# Variants of a 64-residue minibinder against a Clostridium DUF2283 domain-containing protein

A methionine on one of the target's strands lies at the heart of this site: its side chain is open to contact, and its backbone can hydrogen-bond to a binder laid alongside. The target is a DUF2283 domain-containing protein from Clostridium, and the binder is a minibinder of 64 residues. Every structure and every binding outcome below is the output of a structure prediction model, not a laboratory measurement.

Target sequence: MLANQIKIQIPQNQLIYKYNKKYDILDIYIVNNKPMISDEILNGVYEHFDRDTDELVGISIENYKNRNECELYNVLPFKLDFDYIENNIIKNFKN

Starting design: LRRIRVRIGGVPYDLFVLSVSESGNVITYRVIDVDGDEYLLILEKIADGENPRYRARLFRLPRQ

In silico complex, binder last:
Amino acid sequence: MLANQIKIQIPQNQLIYKYNKKYDILDIYIVNNKPMISDEILNGVYEHFDRDTDELVGISIENYKNRNECELYNVLPFKLDFDYIENNIIKNFKN
Amino acid sequence: LRRIRVRIGGVPYDLFVLSVSESGNVITYRVIDVDGDEYLLILEKIADGENPRYRARLFRLPRQ
Repeated sequence: MLANQIKIQIPQNQLIYKYNKKYDILDIYIVNNKPMISDEILNGVYEHFDRDTDELVGISIENYKNRNECELYNVLPFKLDFDYIENNIIKNFKN
Repeated sequence: LRRIRVRIGGVPYDLFVLSVSESGNVITYRVIDVDGDEYLLILEKIADGENPRYRARLFRLPRQ
């Protein structure tokens, strides 16, 4: 567990968001179209690394709506803008 | 030797590839670390599509 990791700053408009409303899974990619190795860093929370370069390319969060904001901040390699996600990504998925 | 880096459970491993085999959804690397310990590194494909995802598992091999 890398709880006190230095956070990477990434502009929100450079992230690729995918939300599965049926299963409450939020996927966030820094780059797309890469084969990646997924590592579960917390139950239902994954980091995705480029298979060839080992660079961070994304994360996935299962049971997203039940997550504590502080809990995610402590384990993720970058800070999530929860207001942006709720208002622009999650809210726009009608089902 | 070809180098491969993976994180498993948040722990980084810096390994050197001795051989590679691929069968179906699984890529198997026989690898060695800097201390001379050998492992099998198993990449299992868990999702297809534009972002194929693999889960890594690492198994230490006994010496001899």

That methionine is Met36 of the target. In the starting model, the backbones of the binder's Pro52 and Tyr54 hydrogen-bond with its backbone, while Asn51 and Arg53 touch its side chain. Around it lie target residues of several kinds: nonpolar Ile37 and Pro35, basic Lys18 and Arg51, and acidic Asp27, Asp39 and Asp54. The binder's Glu50 pairs with Lys18, and its Arg53 pairs with Asp27. The backbones of Gly9 and Gly10 hydrogen-bond to Asp39.

Each variant below is made from the working design, which is replaced only when a variant ranks above it.

## 1. V6E

Val6 is on the binder's first strand. What happens when this small nonpolar side chain becomes a longer, negatively charged glutamate?

Result: V6E is predicted to weaken binding, so Val6 stays. In the working design, Val6 makes only slight contact with the target's Ile37 and Asp54. With Glu6, the model finds no placement it trusts. A likely reason is repulsion between the new negative charge and Asp54.

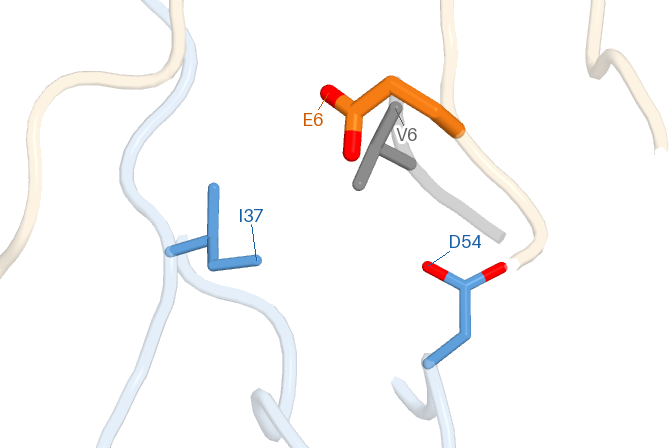
Val6 (gray) and Glu6 (orange) near target residues Ile37 and Asp54 (blue), with the variant laid onto the earlier design's pose. In every panel, a dashed line is a polar contact in that particular model; a bond that most other predictions lack is treated as absent in the text.

## 2. I27F

Ile27 is on the third strand. Can this position take the larger, aromatic side chain of phenylalanine?

Result: The predicted effect is negative, and the working design keeps Ile27. That isoleucine only grazes the target's Arg51, and the phenylalanine variant has no dependable pose. So slight a contact does not explain the loss; the extra bulk of the ring may be hard to fit, but the model does not show this directly.

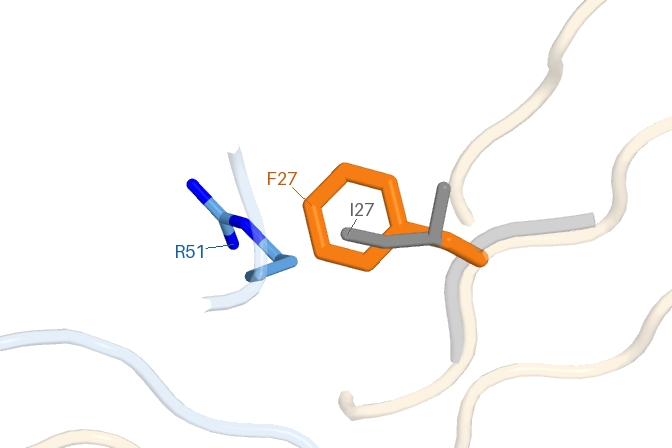
Ile27 (gray) and Phe27 (orange) near the target's Arg51 (blue), with the variant laid onto the earlier design's pose.

## 3. P52I

Pro52 is in the loop just before the fifth strand. What does replacing this rigid residue with the more flexible, nonpolar isoleucine do?

Result: P52I is superior by the score and becomes the working design. Pro52 touches the target's Pro35 and shares a backbone hydrogen bond with Met36. Ile52 keeps the hydrogen bond but loses the contact with Pro35. The listed contacts therefore do not explain the gain.

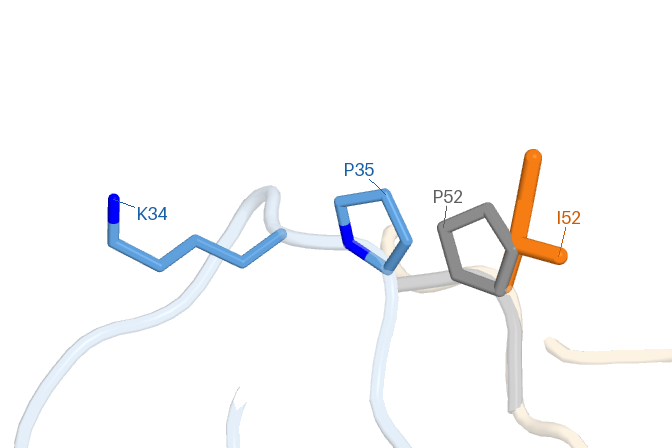
Pro52 (gray) and Ile52 (orange) near target residues Lys34 and Pro35 (blue).

## 4. R7E

Arg7 is on the first strand, and this edit reverses its charge from positive to negative. How does the site respond?

Result: R7E is far inferior by the score and is not kept. Arg7 lies against the target's Phe49 and forms a salt bridge with Asp54. Once glutamate takes its place, no reliable pose remains. The plain inference is charge: an attraction to Asp54 has been exchanged for a repulsion.

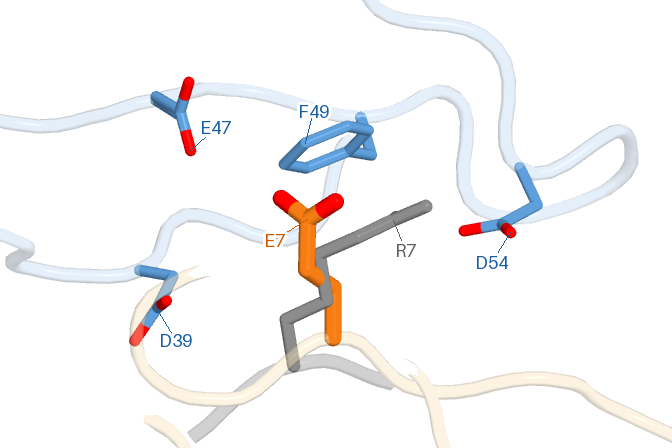
Arg7 (gray) and Glu7 (orange) near target residues Asp39, Glu47, Phe49 and Asp54 (blue), with the variant laid onto the earlier design's pose.

## 5. N51F

Asn51 is in the loop between the fourth and fifth strands. Would a large aromatic side chain serve better here than a small polar one?

Result: Binding is predicted to weaken with N51F, and Asn51 is retained. The asparagine side chain hydrogen-bonds to the backbone of the target's Asn33 and Lys34 and touches Met36. Phe51 still reaches Met36 and adds contacts with Lys18, Tyr29 and Asn32, but its side chain cannot hydrogen-bond as asparagine's does. That loss probably outweighs the added contact.

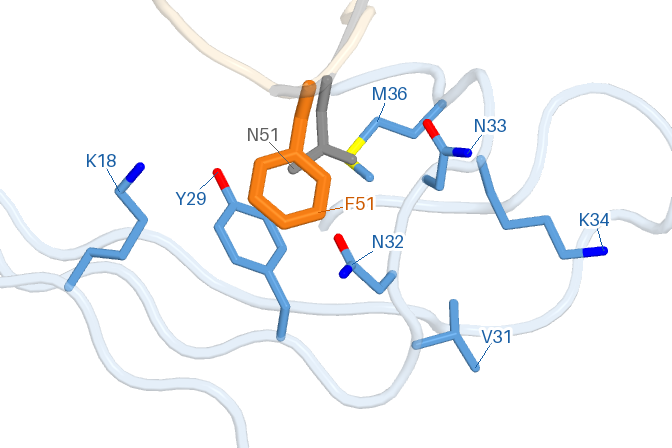
Asn51 (gray) and Phe51 (orange) near target residues Lys18, Tyr29, Val31, Asn32, Asn33, Lys34 and Met36 (blue).

## 6. R7S

Position 7 comes up again. What if Arg7 becomes serine, which is short, polar and uncharged?

Result: The score hardly moves, and the working design keeps Arg7. Serine gives up the salt bridge with the target's Asp54 but still touches Phe49, while the binder's Val6 gains contact with Ile37. The salt bridge thus seems dispensable here, perhaps because serine, unlike glutamate, brings no negative charge toward Asp54.

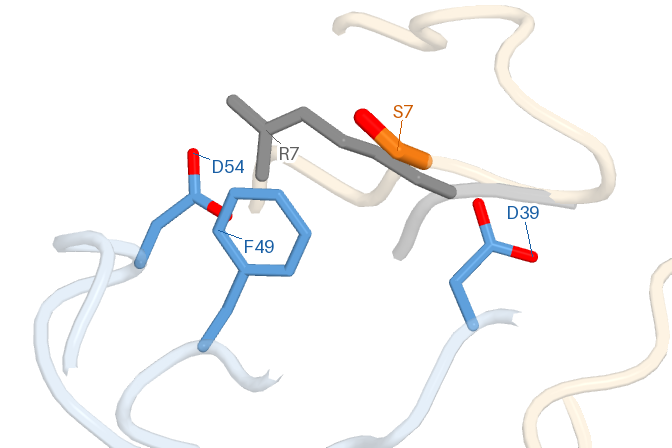
Arg7 (gray) and Ser7 (orange) near target residues Asp39, Phe49 and Asp54 (blue).

## 7. A56D

Ala56 is on the fifth strand. Can its very small side chain be replaced by a charged aspartate?

Result: A56D is predicted to weaken binding greatly, so the alanine remains. Ala56 has only light contact with the target's Ile37 and Ser38, and the aspartate variant yields no trustworthy pose. Aspartate is both larger than alanine and charged, and this variant alone cannot say which matters more.

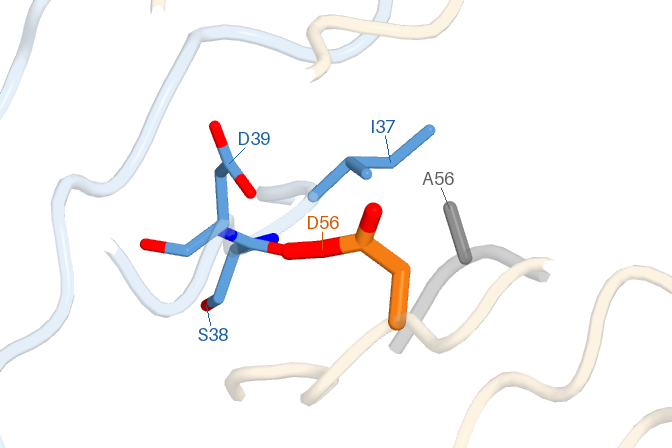
Ala56 (gray) and Asp56 (orange) near target residues Ile37, Ser38 and Asp39 (blue).

## 8. A56I

The same alanine can be enlarged without adding charge. Does isoleucine fare differently at position 56?

Result: Again the predicted effect is strongly negative, and Ala56 stays. The light touch on Ile37 and Ser38 gives way to a model with no settled pose. Since a nonpolar residue and a charged one both fail by a wide margin, size is the simplest shared explanation: there may be little room here for more than alanine.

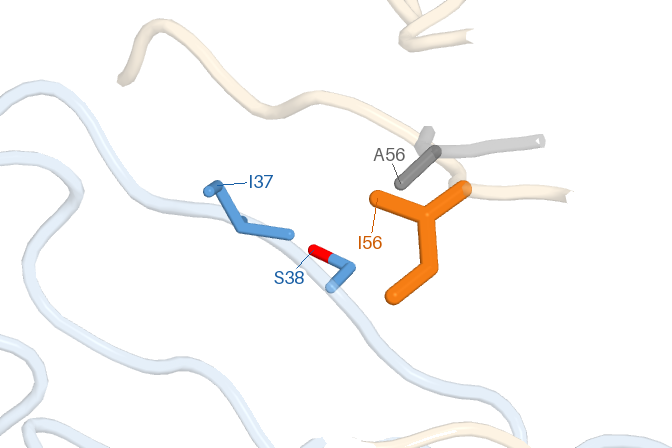
Ala56 (gray) and Ile56 (orange) near target residues Ile37 and Ser38 (blue).

## 9. R55W

Arg55 is also on the fifth strand. What follows from exchanging its positive charge for the broad aromatic side chain of tryptophan?

Result: R55W is far inferior by the score, and the working design is unchanged. Arg55 makes only passing contact with the target's Ser38, yet with Trp55 the predicted pose is no longer reliable. The contacts are too few to account for so large a loss.

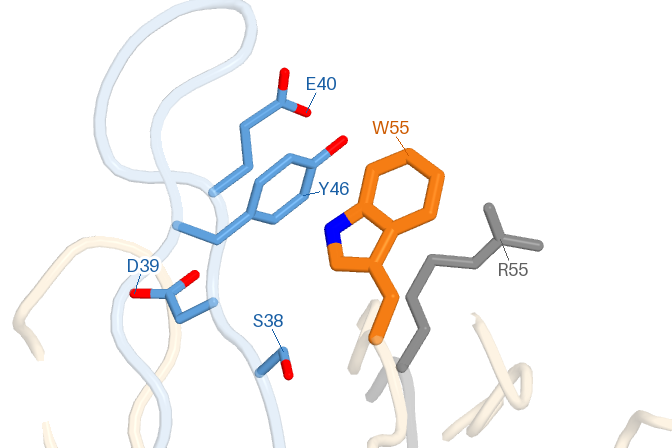
Arg55 (gray) and Trp55 (orange) near target residues Ser38, Asp39, Glu40 and Tyr46 (blue).

## 10. R7Q

Glutamine is uncharged like serine but longer, with an amide that can hydrogen-bond. How does it do in place of Arg7?

Result: R7Q is predicted to strengthen binding and is carried forward. The salt bridge with the target's Asp54 is gone, but Gln7 hydrogen-bonds to Asp39 and Glu47 and still lies against Phe49. The binder's Val6 also gains contact with Ile37. The new hydrogen bonds may contribute to the gain, since a neutral amide can pair with acidic residues.

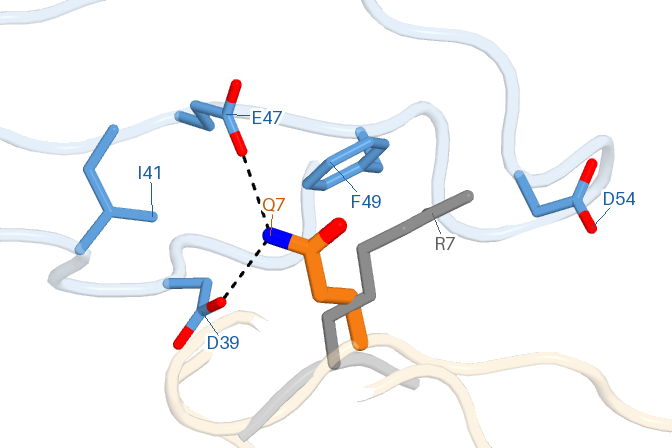
Arg7 (gray) and Gln7 (orange) near target residues Asp39, Ile41, Glu47, Phe49 and Asp54 (blue).

## 11. N51K

Back in the loop, Asn51 can be replaced by lysine, which is long and positively charged. Is a polar side chain of any kind enough here?

Result: The predicted effect is negative, and by a wide margin, so Asn51 is kept. Asparagine touches the target's Asn32 and Met36 and hydrogen-bonds to the backbone of Asn33. Lys51 has none of these and touches Tyr29 instead. Nearby, Ile52 gains contact with Pro35 and Arg53 gains contact and a hydrogen bond with Ser38, while Val6 loses Ile37. As with phenylalanine, the lost hydrogen bond to the target's backbone is a likely part of the cost.

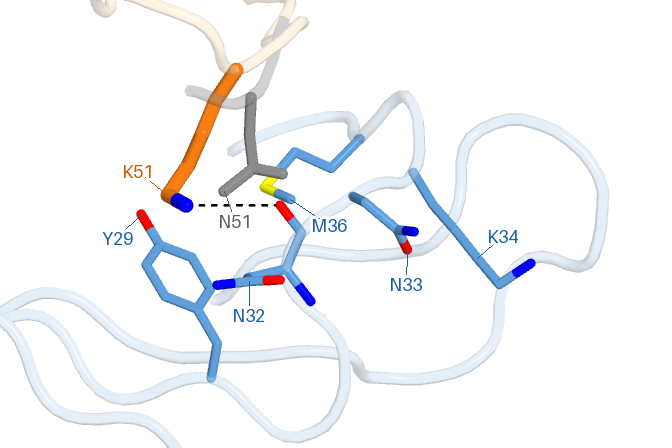
Asn51 (gray) and Lys51 (orange) near target residues Tyr29, Asn32, Asn33, Lys34 and Met36 (blue).

## 12. I4K

Ile4 is near the beginning of the first strand. What does a long, positively charged lysine do in its place?

Result: I4K is superior by the score and becomes the working design. Ile4 has no lasting contact with the target. Lys4 forms a salt bridge with Asp54, and its side chain hydrogen-bonds to the backbone of Arg51. Elsewhere, Ile27 gains contact with Arg51 and Val6 loses Ile37. Attraction between lysine and the acidic Asp54 is the likely source of the gain.

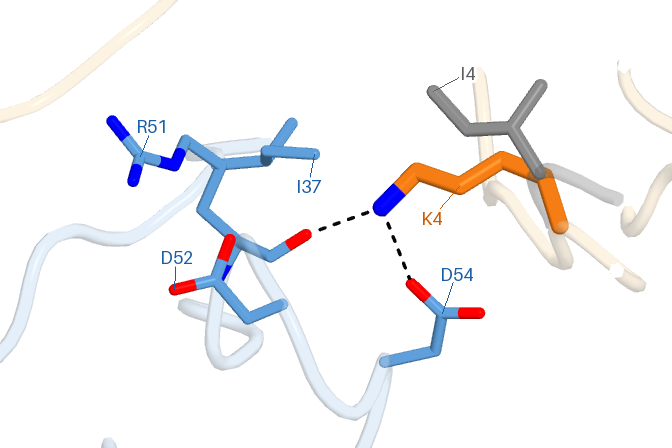
Ile4 (gray) and Lys4 (orange) near target residues Ile37, Arg51, Asp52 and Asp54 (blue).

## 13. R5Y

Arg5 is next to the new lysine on the first strand. Does the site notice if it becomes tyrosine, which is aromatic and uncharged?

Result: R5Y scores about level with the working design, which keeps Arg5. Arginine touches the target's Asp54, and its backbone hydrogen-bonds to the same residue. Tyr5 retains both and adds contact with Phe49. The shared backbone hydrogen bond, which does not depend on the side chain, may be why the exchange matters so little.

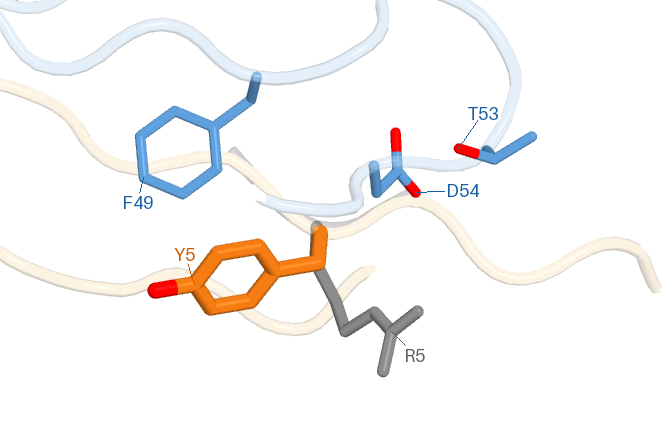
Arg5 (gray) and Tyr5 (orange) near target residues Phe49, Thr53 and Asp54 (blue).

## 14. Q7I

Position 7 now holds glutamine. What if it becomes isoleucine, which is nonpolar and cannot hydrogen-bond through its side chain?

Result: No clear change is predicted, and Gln7 stays. The hydrogen bonds to the target's Asp39 and Glu47 disappear, while contact with Phe49 remains. Those hydrogen bonds therefore do not look essential; nonpolar contact with Phe49 may make up for them.

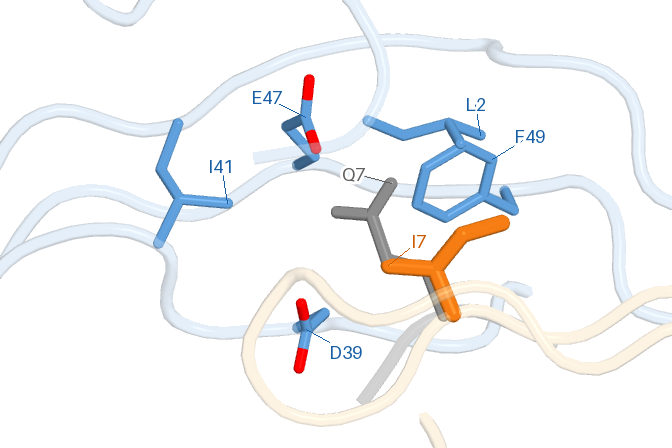
Gln7 (gray) and Ile7 (orange) near target residues Leu2, Asp39, Ile41, Glu47 and Phe49 (blue).

## 15. Q7V

Valine is nonpolar too, but smaller than isoleucine. Does the difference in size matter at position 7?

Result: By the score, Q7V is on a par with the working design, and glutamine is retained. As with isoleucine, the hydrogen bonds to Asp39 and Glu47 are lost and the contact with Phe49 survives. The site appears to tolerate either nonpolar side chain.

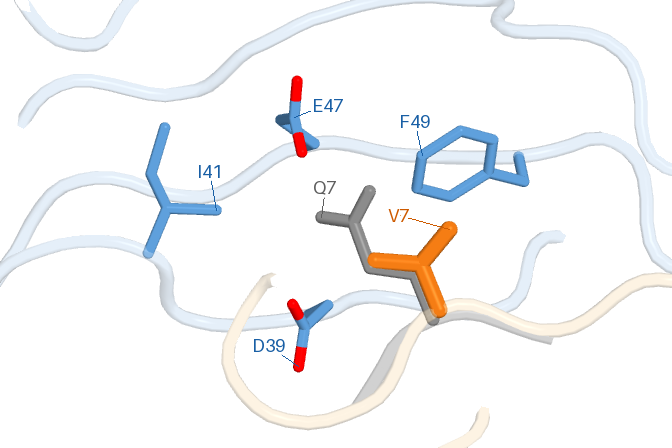
Gln7 (gray) and Val7 (orange) near target residues Asp39, Ile41, Glu47 and Phe49 (blue).

## 16. Y54M

Tyr54 is on the fifth strand. Can methionine, which is flexible and nonpolar, stand in for its aromatic ring and hydroxyl?

Result: Y54M is predicted to weaken binding severely, and Tyr54 stays. The tyrosine touches the target's Ile37 and Arg51, hydrogen-bonds to Arg51, and shares backbone hydrogen bonds with Met36 and Ser38. The methionine variant has no pose the model can stand behind. Methionine lacks the hydroxyl and the ring, so it cannot reproduce tyrosine's combination of polar and aromatic contact.

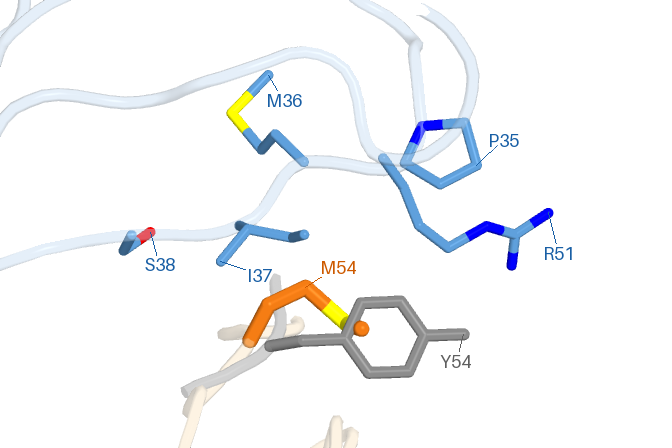
Tyr54 (gray) and Met54 (orange) near target residues Pro35, Met36, Ile37, Ser38 and Arg51 (blue), with the variant laid onto the earlier design's pose.

## The best design and what the target wants

The best design overall is the one reached with I4K, which also carries P52I and R7Q. It is predicted to bind far better than the starting design, and its modelled interface is confident.

Final design: LRRKRVQIGGVPYDLFVLSVSESGNVITYRVIDVDGDEYLLILEKIADGENIRYRARLFRLPRQ

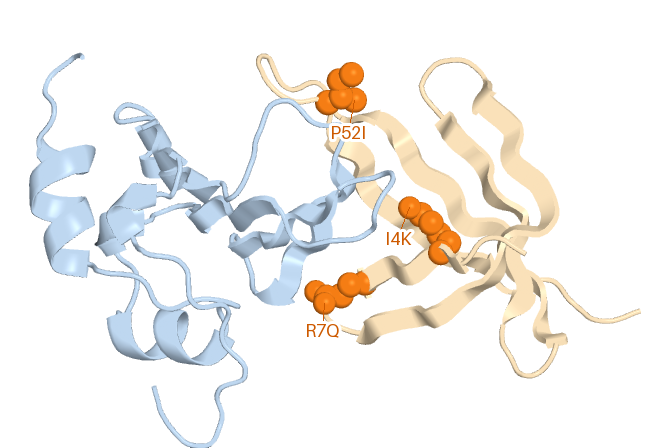
The whole final complex, with the target in pale blue, the binder in pale orange and the side chains that differ from the start shown as orange spheres.

The predictions favor a binder whose fifth strand runs beside target residues Met36 to Ser38, with a tyrosine at position 54 to share backbone hydrogen bonds there and reach Arg51 and Ile37. Two positions along, at 56, they favor keeping alanine, since both larger residues tried there do much worse. Arg55 is also best left alone when the alternative is tryptophan, though the contacts do not say why.

In the loop before that strand, position 51 calls for a small polar side chain that can hydrogen-bond to the target's backbone near Asn33; neither an aromatic ring nor a long basic chain replaces asparagine. Isoleucine is favored over proline at 52, for reasons the contacts leave open.

On the first strand, the target's acidic residues set the terms. A lysine at position 4 suits Asp54, and glutamate is disfavored at both 6 and 7. Position 7 is otherwise forgiving: glutamine ranks above arginine, isoleucine and valine match glutamine, and serine matches arginine, all of them touching Phe49. Position 5 accepts arginine or tyrosine, while phenylalanine is disfavored at 27.

Some contacts persist in the final model without ever being tested by an edit: Glu50 with Lys18, Arg53 with Asp27, Leu43 with Ile37 and Arg51, and the backbones of Gly9 and Gly10 with Asp39. Their charges and shapes look well suited to the target, but how much each contributes remains unknown.